Q: The target is a YdhG-like domain-containing protein from Lactococcus: MEKAKPFEDYFNDERLEHDKLARMKLTREIVHEIYPDVQERVSYAMPGFYPKKAKKATQQLFLLMANKNWLGLYGTQGVDPTVFDPFLENGIGAGKGSLQVPYDFDEAMFRQLLAVVIEQNFLRHGLDLK

The starting nanobody, numbered sequentially along its chain, is: QVQLVESGGGSVQPGESLRLSCQASGRSFDDLNMAWYRQAPGKQRELVARITIFGVANYGDSAWGRFTISRDNTRNTVYLQMTSLNVEDTAVYYCNGYIEEYLDPDDDEQYWGRGTQVTVSS

Predicted structure:
Amino acid sequence: MEKAKPFEDYFNDERLEHDKLARMKLTREIVHEIYPDVQERVSYAMPGFYPKKAKKATQQLFLLMANKNWLGLYGTQGVDPTVFDPFLENGIGAGKGSLQVPYDFDEAMFRQLLAVVIEQNFLRHGLDLK
Amino acid sequence: QVQLVESGGGSVQPGESLRLSCQASGRSFDDLNMAWYRQAPGKQRELVARITIFGVANYGDSAWGRFTISRDNTRNTVYLQMTSLNVEDTAVYYCNGYIEEYLDPDDDEQYWGRGTQVTVSS
């Protein structure tokens, strides 16, 4: 069976446009600022950020994808969607279990969004996974 | 147990299009990551495209720009739309389904269809 692409390669992908790759790298940097012990794993063909003690593919804080028109944050199913209302009012979109972040989304709000996603999924999966 | 049944293979001329289908049964399709692989005579099986439970698609080099994978969870079906076919696309195309339960990549459970022949010749 073909092995998954290493996590690091998603952040050095020369085929991505500069602005998309920059947002991927910024996202990774912010996650490590918020939660330095984050576990970096590939799952579902995407780079994923996991609690330190997570062992299951479903215990993600979020998964990350550089889509054509937006940066995708995945694994938000089960989070009360009203927590995202301030961000939706400011230009992000939402799908089933996902958030659609424009590549030019305001960075200060983006940092807040990532903090909310991480906090909510810790609460959902269990703080004992830290 | 998951059963995968491919259909839509056949013979076409270069430049034509073909759509493959793969219907899954025996387990919730919503939990099943899906892929298409192909194997030409004398070559190793290669990934053509995959689509995960999140709807995220990845393509192998041979398919890039010409093929589109999609899924219809209401019909338990994954599709491969192939366009601009050439002789080098001649192969048996296999449907694959896999489950990601643990973060250890060697634990993934895999299921395979019997394959469908695609032949491109003038």
């Amino acid at each position: 069976m073909e092995k998954a692409k290493p996590f690091e390669d998603y952040f050095n992908d020369e085929r991505l446009e500069h602005d998309k790759l920059a947002r991927m790298k910024l996202t990774r940097e912010i996650v490590h600022e918020i939660y330095p012990d984050v576990q970096e794993r590939v799952s579902y063909a995407m780079p994923g950020f996991y609690p330190k003690k997570a062992k299951k593919a479903t215990q993600q804080l979020f998964l990350l994808m550089a889509n054509k028109n937006w940066l995708g944050l995945y694994g938000t199913q089960g989070v009360d969607p009203t927590v995202f209302d301030p961000f939706l009012e400011n230009g992000i979109g939402a799908g089933k279990g996902s958030l659609q972040v424009p590549y030019d989304f305001d960075e200060a709000m983006f940092r807040q969004l990532l903090a909310v996603v991480i906090e909510q999924n810790f609460l959902r999966h269990g703080l004992d996974l830290k | 147990q998951v059963q995968l049944v491919e259909s839509g293979g056949g013979s076409v001329q270069p430049g034509e299009s073909l759509r493959l289908s793969c219907q899954a049964s025996g387990r919730s399709f919503d939990d099943l990551n899906m892929a298409w692989y192909r194997q030409a005579p004398g070559k190793q099986r290669e990934l053509v495209a995959r689509i995960t439970i999140f709807g995220v698609a990845n393509y192998g080099d041979s398919a890039w720009g010409r093929f589109t994978i999609s899924r219809d969870n209401t019909r338990n079906t994954v599709y491969l739309q192939m366009t601009s076919l050439n002789v080098e696309d001649t192969a048996v195309y296999y449907c694959n389904g896999y489950i990601e339960e643990y973060l250890d990549p060697d634990d993934d459970e895999q299921y395979w269809g019997r394959g469908t022949q695609v032949t491109v010749s003038s």

A: All structures and binding effects here are predicted by computation, not measured in a laboratory.

Q: The first mutant pairs V56N in CDR2 with P105L in CDR3. Val56 rests against the target's Met46, Met65 and Tyr74, while Pro105 has no lasting contact. Would this mature affinity?

A: Yes, predicted affinity rises, and both swaps enter the baseline. Asn56 keeps the methionine contacts and hydrogen-bonds to the target's Tyr44 backbone, while Leu105 makes no steady contact. That bond may help, but neither swap is isolated.

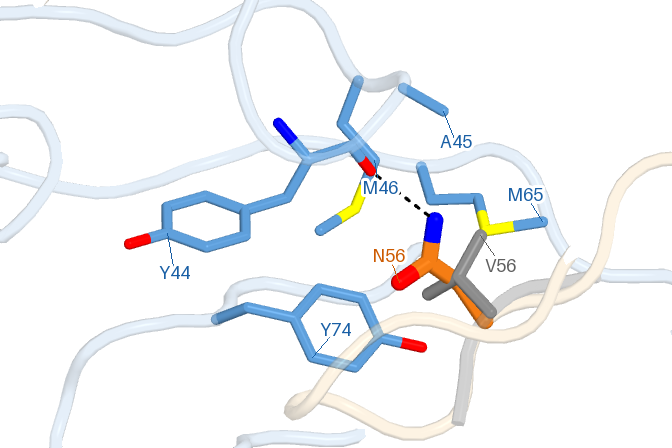
V56N near the target's Tyr44, Met46 and Met65, with the old side chain gray, the new one orange and target residues blue. Throughout, dashed lines are the polar contacts of just the one model drawn; a bond that most other predictions lack is treated as absent in the text.

Q: CDR2's Phe54 lies against the target's Tyr44, Met46, Leu63 and Tyr74. Is binding preserved, improved or reduced following F54R?

A: Greatly reduced, by prediction. No reliable binding position emerges, probably because this hydrophobic patch accommodates a charge poorly.

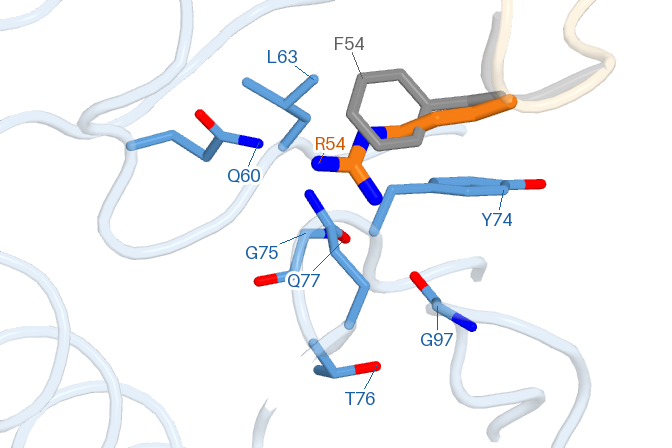
F54R laid onto the baseline pose, near the target's Leu63 and Tyr74.

Q: CDR3's Leu103 contacts the target's Arg41, Tyr50 and Ala54 through Ala57, with a backbone hydrogen bond to Lys55. Does L103Q hold on more tightly?

A: Seemingly not; its modelled grip loosens. Gln103 only grazes the target's Arg41, and the binder's Glu101 loses a backbone bond. A polar amide probably cannot replace leucine's nonpolar fit.

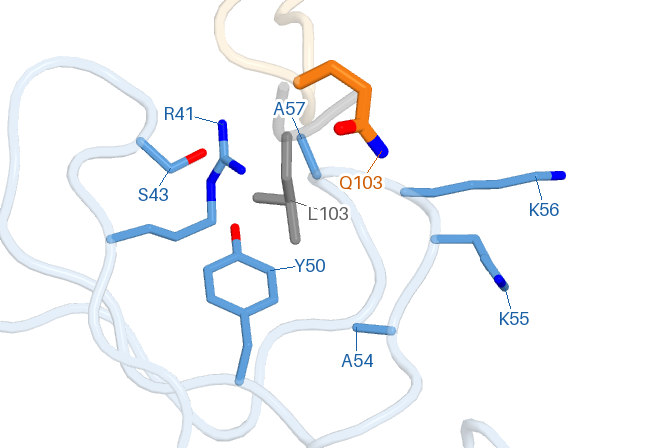
L103Q near the target's Arg41, Tyr50 and Lys55.

Q: CDR1's Asn33 touches the target's Tyr44. What happens with N33W?

A: Predicted binding gets much weaker. Trp33 reaches the target's Tyr44 and Ala45, but the pose shifts, and the binder's Thr52, Phe54 and Asn56 lose their contacts with Tyr44. The bulky ring likely crowds them out.

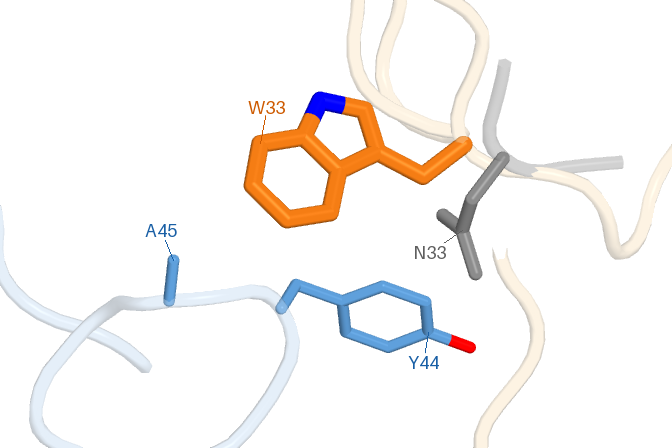
N33W beside the target's Tyr44 and Ala45.

Q: CDR2's Ile53 leans on the target's Tyr44, and Leu103 occupies its site by the target's Arg41 and Tyr50. Would I53R with L103E mature affinity?

A: No, predicted affinity erodes sharply, and the pose becomes uncertain. Both swaps put a charge in place of a nonpolar contact, so either could be responsible.

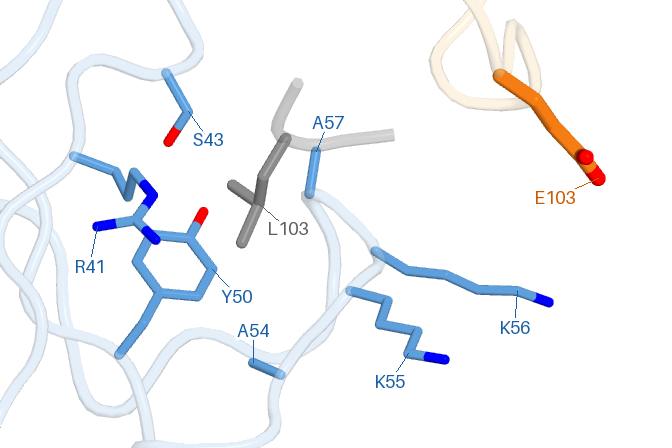
L103E laid onto the baseline pose, near the target's Arg41, Tyr50 and Lys55.

Q: CDR2's Asn58 brushes the target's Ala45, and CDR3's Tyr102 lies along the target's Lys56. How does binding fare following N58G with Y102D?

A: It is predicted to be preserved, so the baseline stays. Gly58 has no stable contact, and Asp102 skims the target's Lys55. Nearby lysines might favor the acid enough to offset the lost ring.

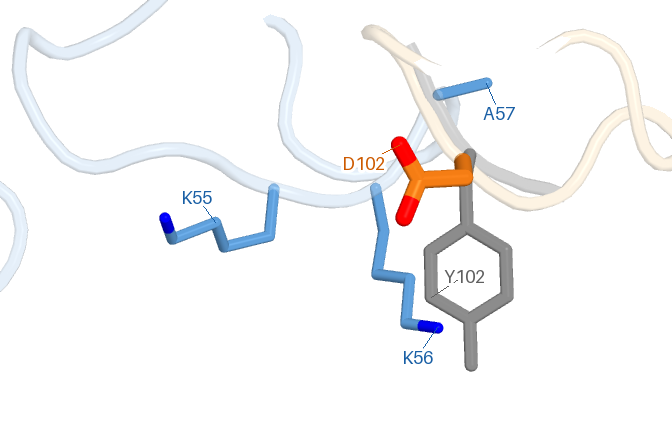
Y102D near the target's Lys55 and Lys56.

Q: Besides Asn58's light touch, CDR3's Glu101 bonds backbone to backbone with the target's Ala57. Does N58L with E101W hold on more tightly?

A: Seemingly not; the computed grip loosens greatly. Trp101 keeps that bond, and Leu58 grazes the target's Glu2 and Ala45. The binder's Asn56 loses its hydrogen bond, but the contacts hardly explain so large a drop.

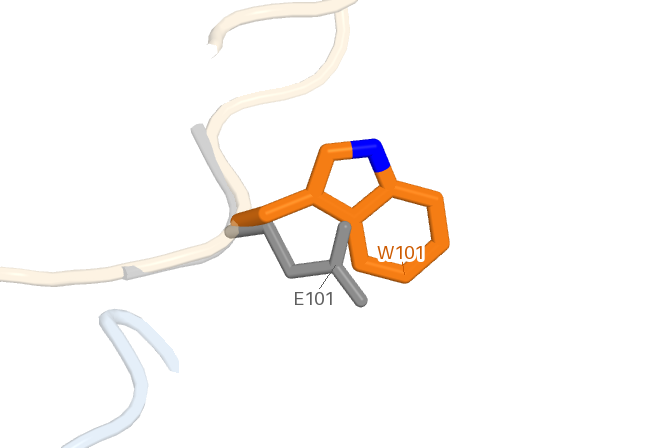
E101W, with no target residue close enough to draw.

Q: CDR2's Thr52 sits against the target's Tyr44. What if we go with T52I?

A: Predicted binding gets weaker. Ile52 still touches Tyr44, but the binder's Asn56 loses its bond to that residue's backbone. Isoleucine's shape may nudge the loop out of place.

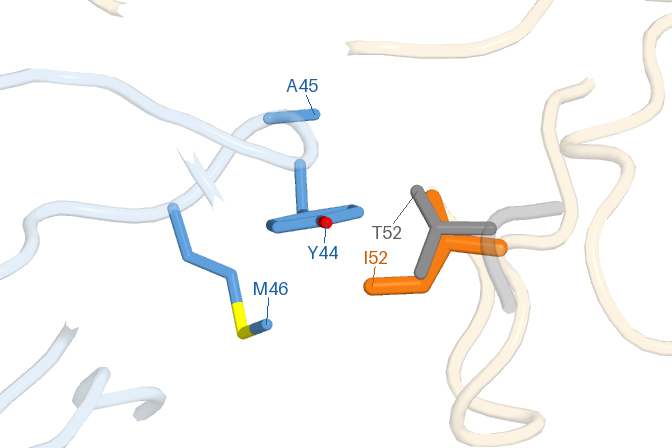
T52I near the target's Tyr44, Ala45 and Met46.

Q: Would Y102V, replacing the ring that lies along the target's Lys56, be affinity-maturing?

A: No, it erodes predicted affinity. Val102 only brushes the target's Lys55. It likely gives up the ring's contact and offers no polar group in return.

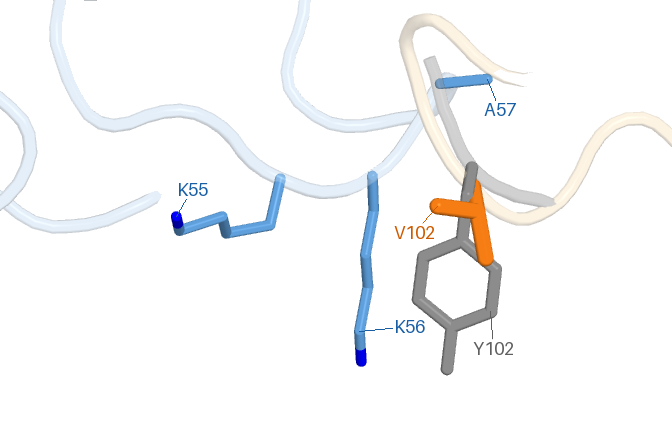
Y102V near the target's Lys55 and Lys56.

Q: Phe54 covers its hydrophobic patch, while Asn56 bonds to the target's Tyr44 and touches Met46 and Met65. Is binding preserved following F54Y with N56A?

A: It is reduced in the prediction. Tyr54 hydrogen-bonds to the target's Gln60 but leaves Met46. Ala56 touches the target's Met46 and Tyr74 but lacks asparagine's bond, a possible cause this pair cannot isolate.

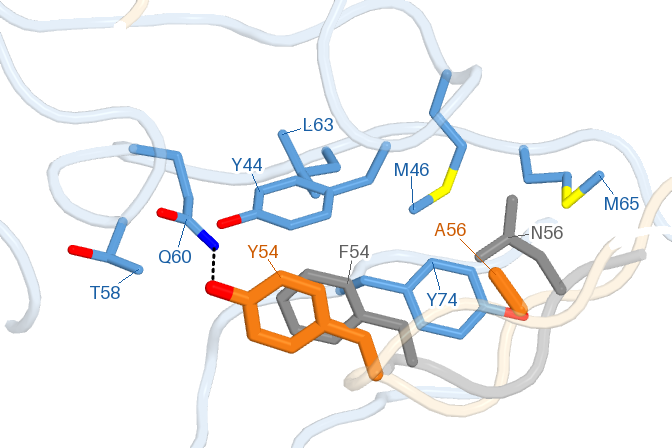
F54Y and N56A near the target's Tyr44, Met46 and Gln60.

Q: Ile53 contacts the target's Tyr44, and CDR3's Gln110 scarcely reaches the target's Met1. Does I53M with Q110Y grip more tightly?

A: Seemingly not; the modelled hold loosens. Met53 keeps the Tyr44 contact and Tyr110 settles against Met1, but the binder's Asn56 loses its hydrogen bond, which may outweigh the added packing.

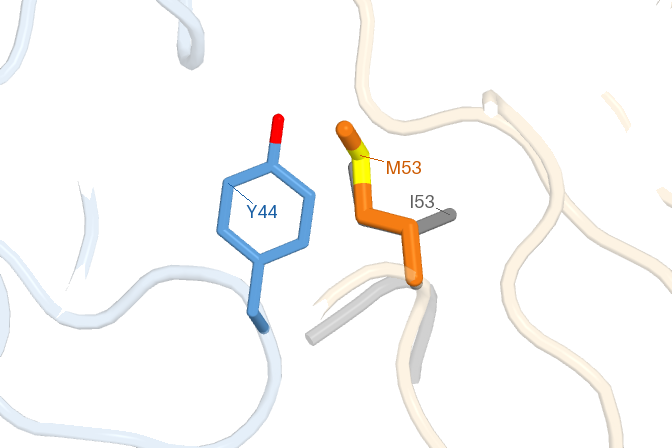
I53M beside the target's Tyr44.

Q: Leu103 spans the target's Arg41, Tyr50 and Ala54 through Ala57. What happens with L103V?

A: Computed binding weakens. Val103 keeps the target's Arg41, Tyr50 and Lys55, including the backbone bond, but misses the rest. It appears too short to fill the site.

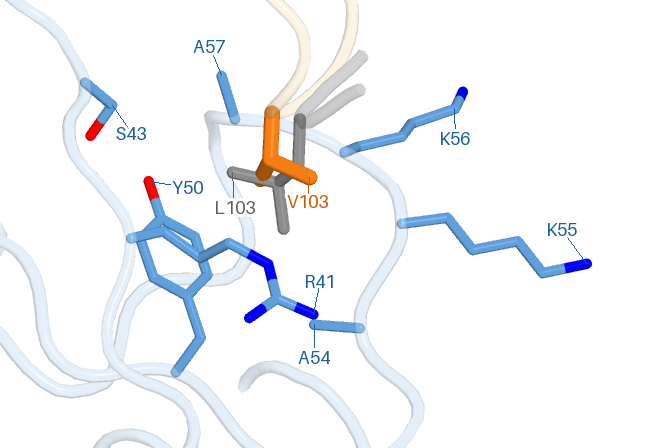
L103V near the target's Arg41, Tyr50 and Lys55.

Q: Asn56 bonds to the target's Tyr44 backbone beside Met46 and Met65. Would N56A alone mature affinity?

A: No, predicted affinity falls. Ala56 touches the target's Met46, Met65 and Tyr74, but its methyl group cannot hydrogen-bond. This suggests that asparagine's bond matters more than another nonpolar contact.

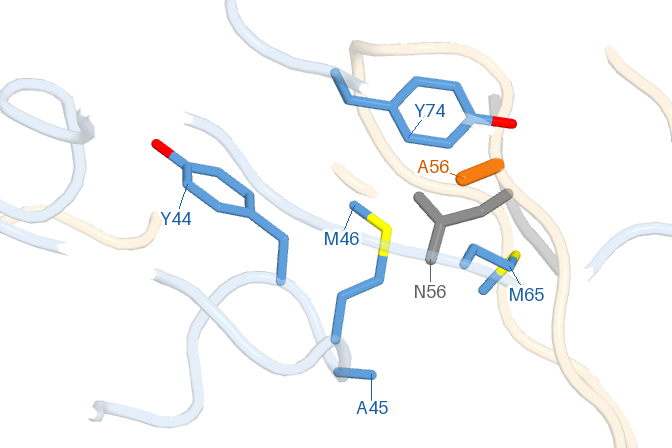
N56A near the target's Tyr44, Met46 and Met65.

Q: With Phe54 on the hydrophobic patch and Gln110 grazing the target's Met1, is binding preserved, improved or reduced following F54Y with Q110M?

A: Preserved, by prediction, and neither swap is kept. Tyr54 touches the target's Tyr44, Met46 and Leu63 and bonds to Gln60, while Met110 meets Met1. Tyrosine seems tolerable here, pointing to N56A as the likelier cost in the earlier pair.

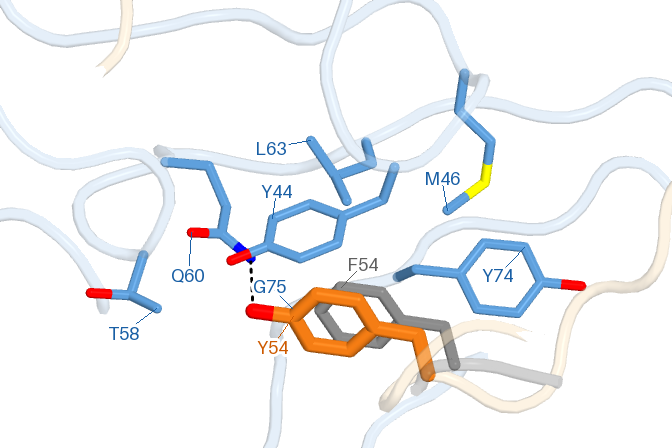
F54Y near the target's Tyr44, Gln60 and Leu63.

Q: Thr52 touches the target's Tyr44, and Tyr102 the target's Lys56. Does T52A with Y102R hold on more tightly?

A: Seemingly not; the predicted grip stays similar, leaving the baseline in place. Ala52 still meets Tyr44, and Arg102 skims the target's Lys55. Both charges now appear tolerated at 102, so polarity may matter more than attraction to the lysines, though partner swaps blur the comparison.

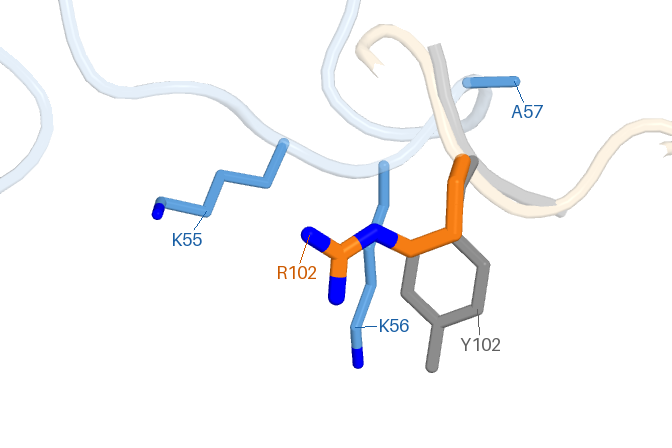
Y102R near the target's Lys55 and Lys56.

Q: What happens if T52Y replaces the threonine resting on the target's Tyr44?

A: Predicted binding improves greatly, and this becomes the baseline. Tyr52 covers the target's Tyr44 and Ala45, and the binder's Asn56 keeps its bond. A flat ring probably adds contact without the disturbance seen with isoleucine.

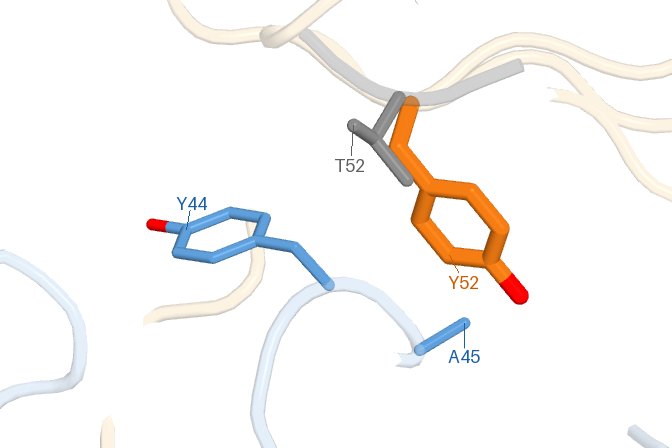
T52Y beside the target's Tyr44 and Ala45.

Q: Phe54 now also touches the target's Gly75, and Leu103 retains its contacts around the target's Tyr50. Would F54A with L103Y mature affinity?

A: No, predicted affinity drops steeply, with no dependable pose. Alanine may leave the hydrophobic patch bare, and tyrosine may overfill leucine's site, but their effects cannot be separated.

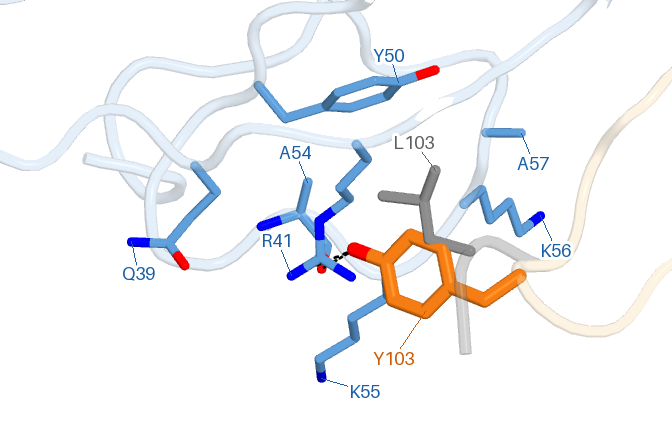
L103Y laid onto the baseline pose, near the target's Arg41, Tyr50 and Lys55.

Q: Which design is best overall?

A: The one carrying T52Y, V56N and P105L. It has a confidently modelled interface and is predicted to bind far better than the start: QVQLVESGGGSVQPGESLRLSCQASGRSFDDLNMAWYRQAPGKQRELVARIYIFGNANYGDSAWGRFTISRDNTRNTVYLQMTSLNVEDTAVYYCNGYIEEYLDLDDDEQYWGRGTQVTVSS

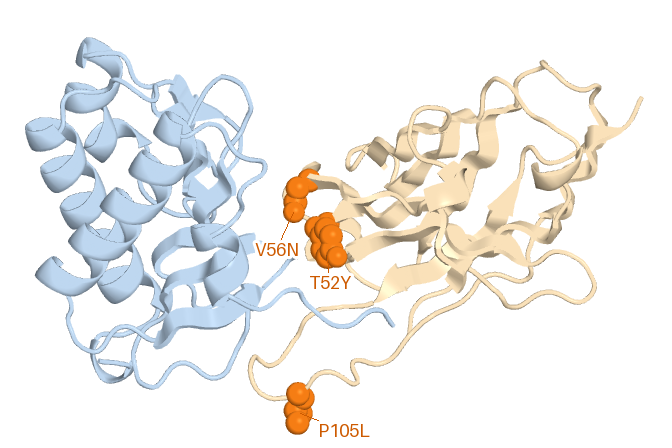
The final complex, target pale blue and binder pale orange, with the T52Y, V56N and P105L side chains as orange spheres.

Q: What does this target want from a binder?

A: The predictions favor surrounding the target's Tyr44. That means tyrosine at binder position 52, an aromatic ring at 54 reaching the target's Met46 and Leu63, and asparagine at 56 bonding to the Tyr44 backbone. Several weaker mutants lose that bond through swaps elsewhere. In CDR3, leucine at 103 best fills the site between the target's Arg41, Tyr50 and Lys55, supported by backbone bonds from binder positions 101 and 103.

The predictions disfavor arginine at binder position 54, glutamine or the shorter valine at 103, tryptophan at 33, isoleucine at 52 and alanine at 56. Position 102 seems to accept tyrosine or a charged side chain, but fares worse with valine.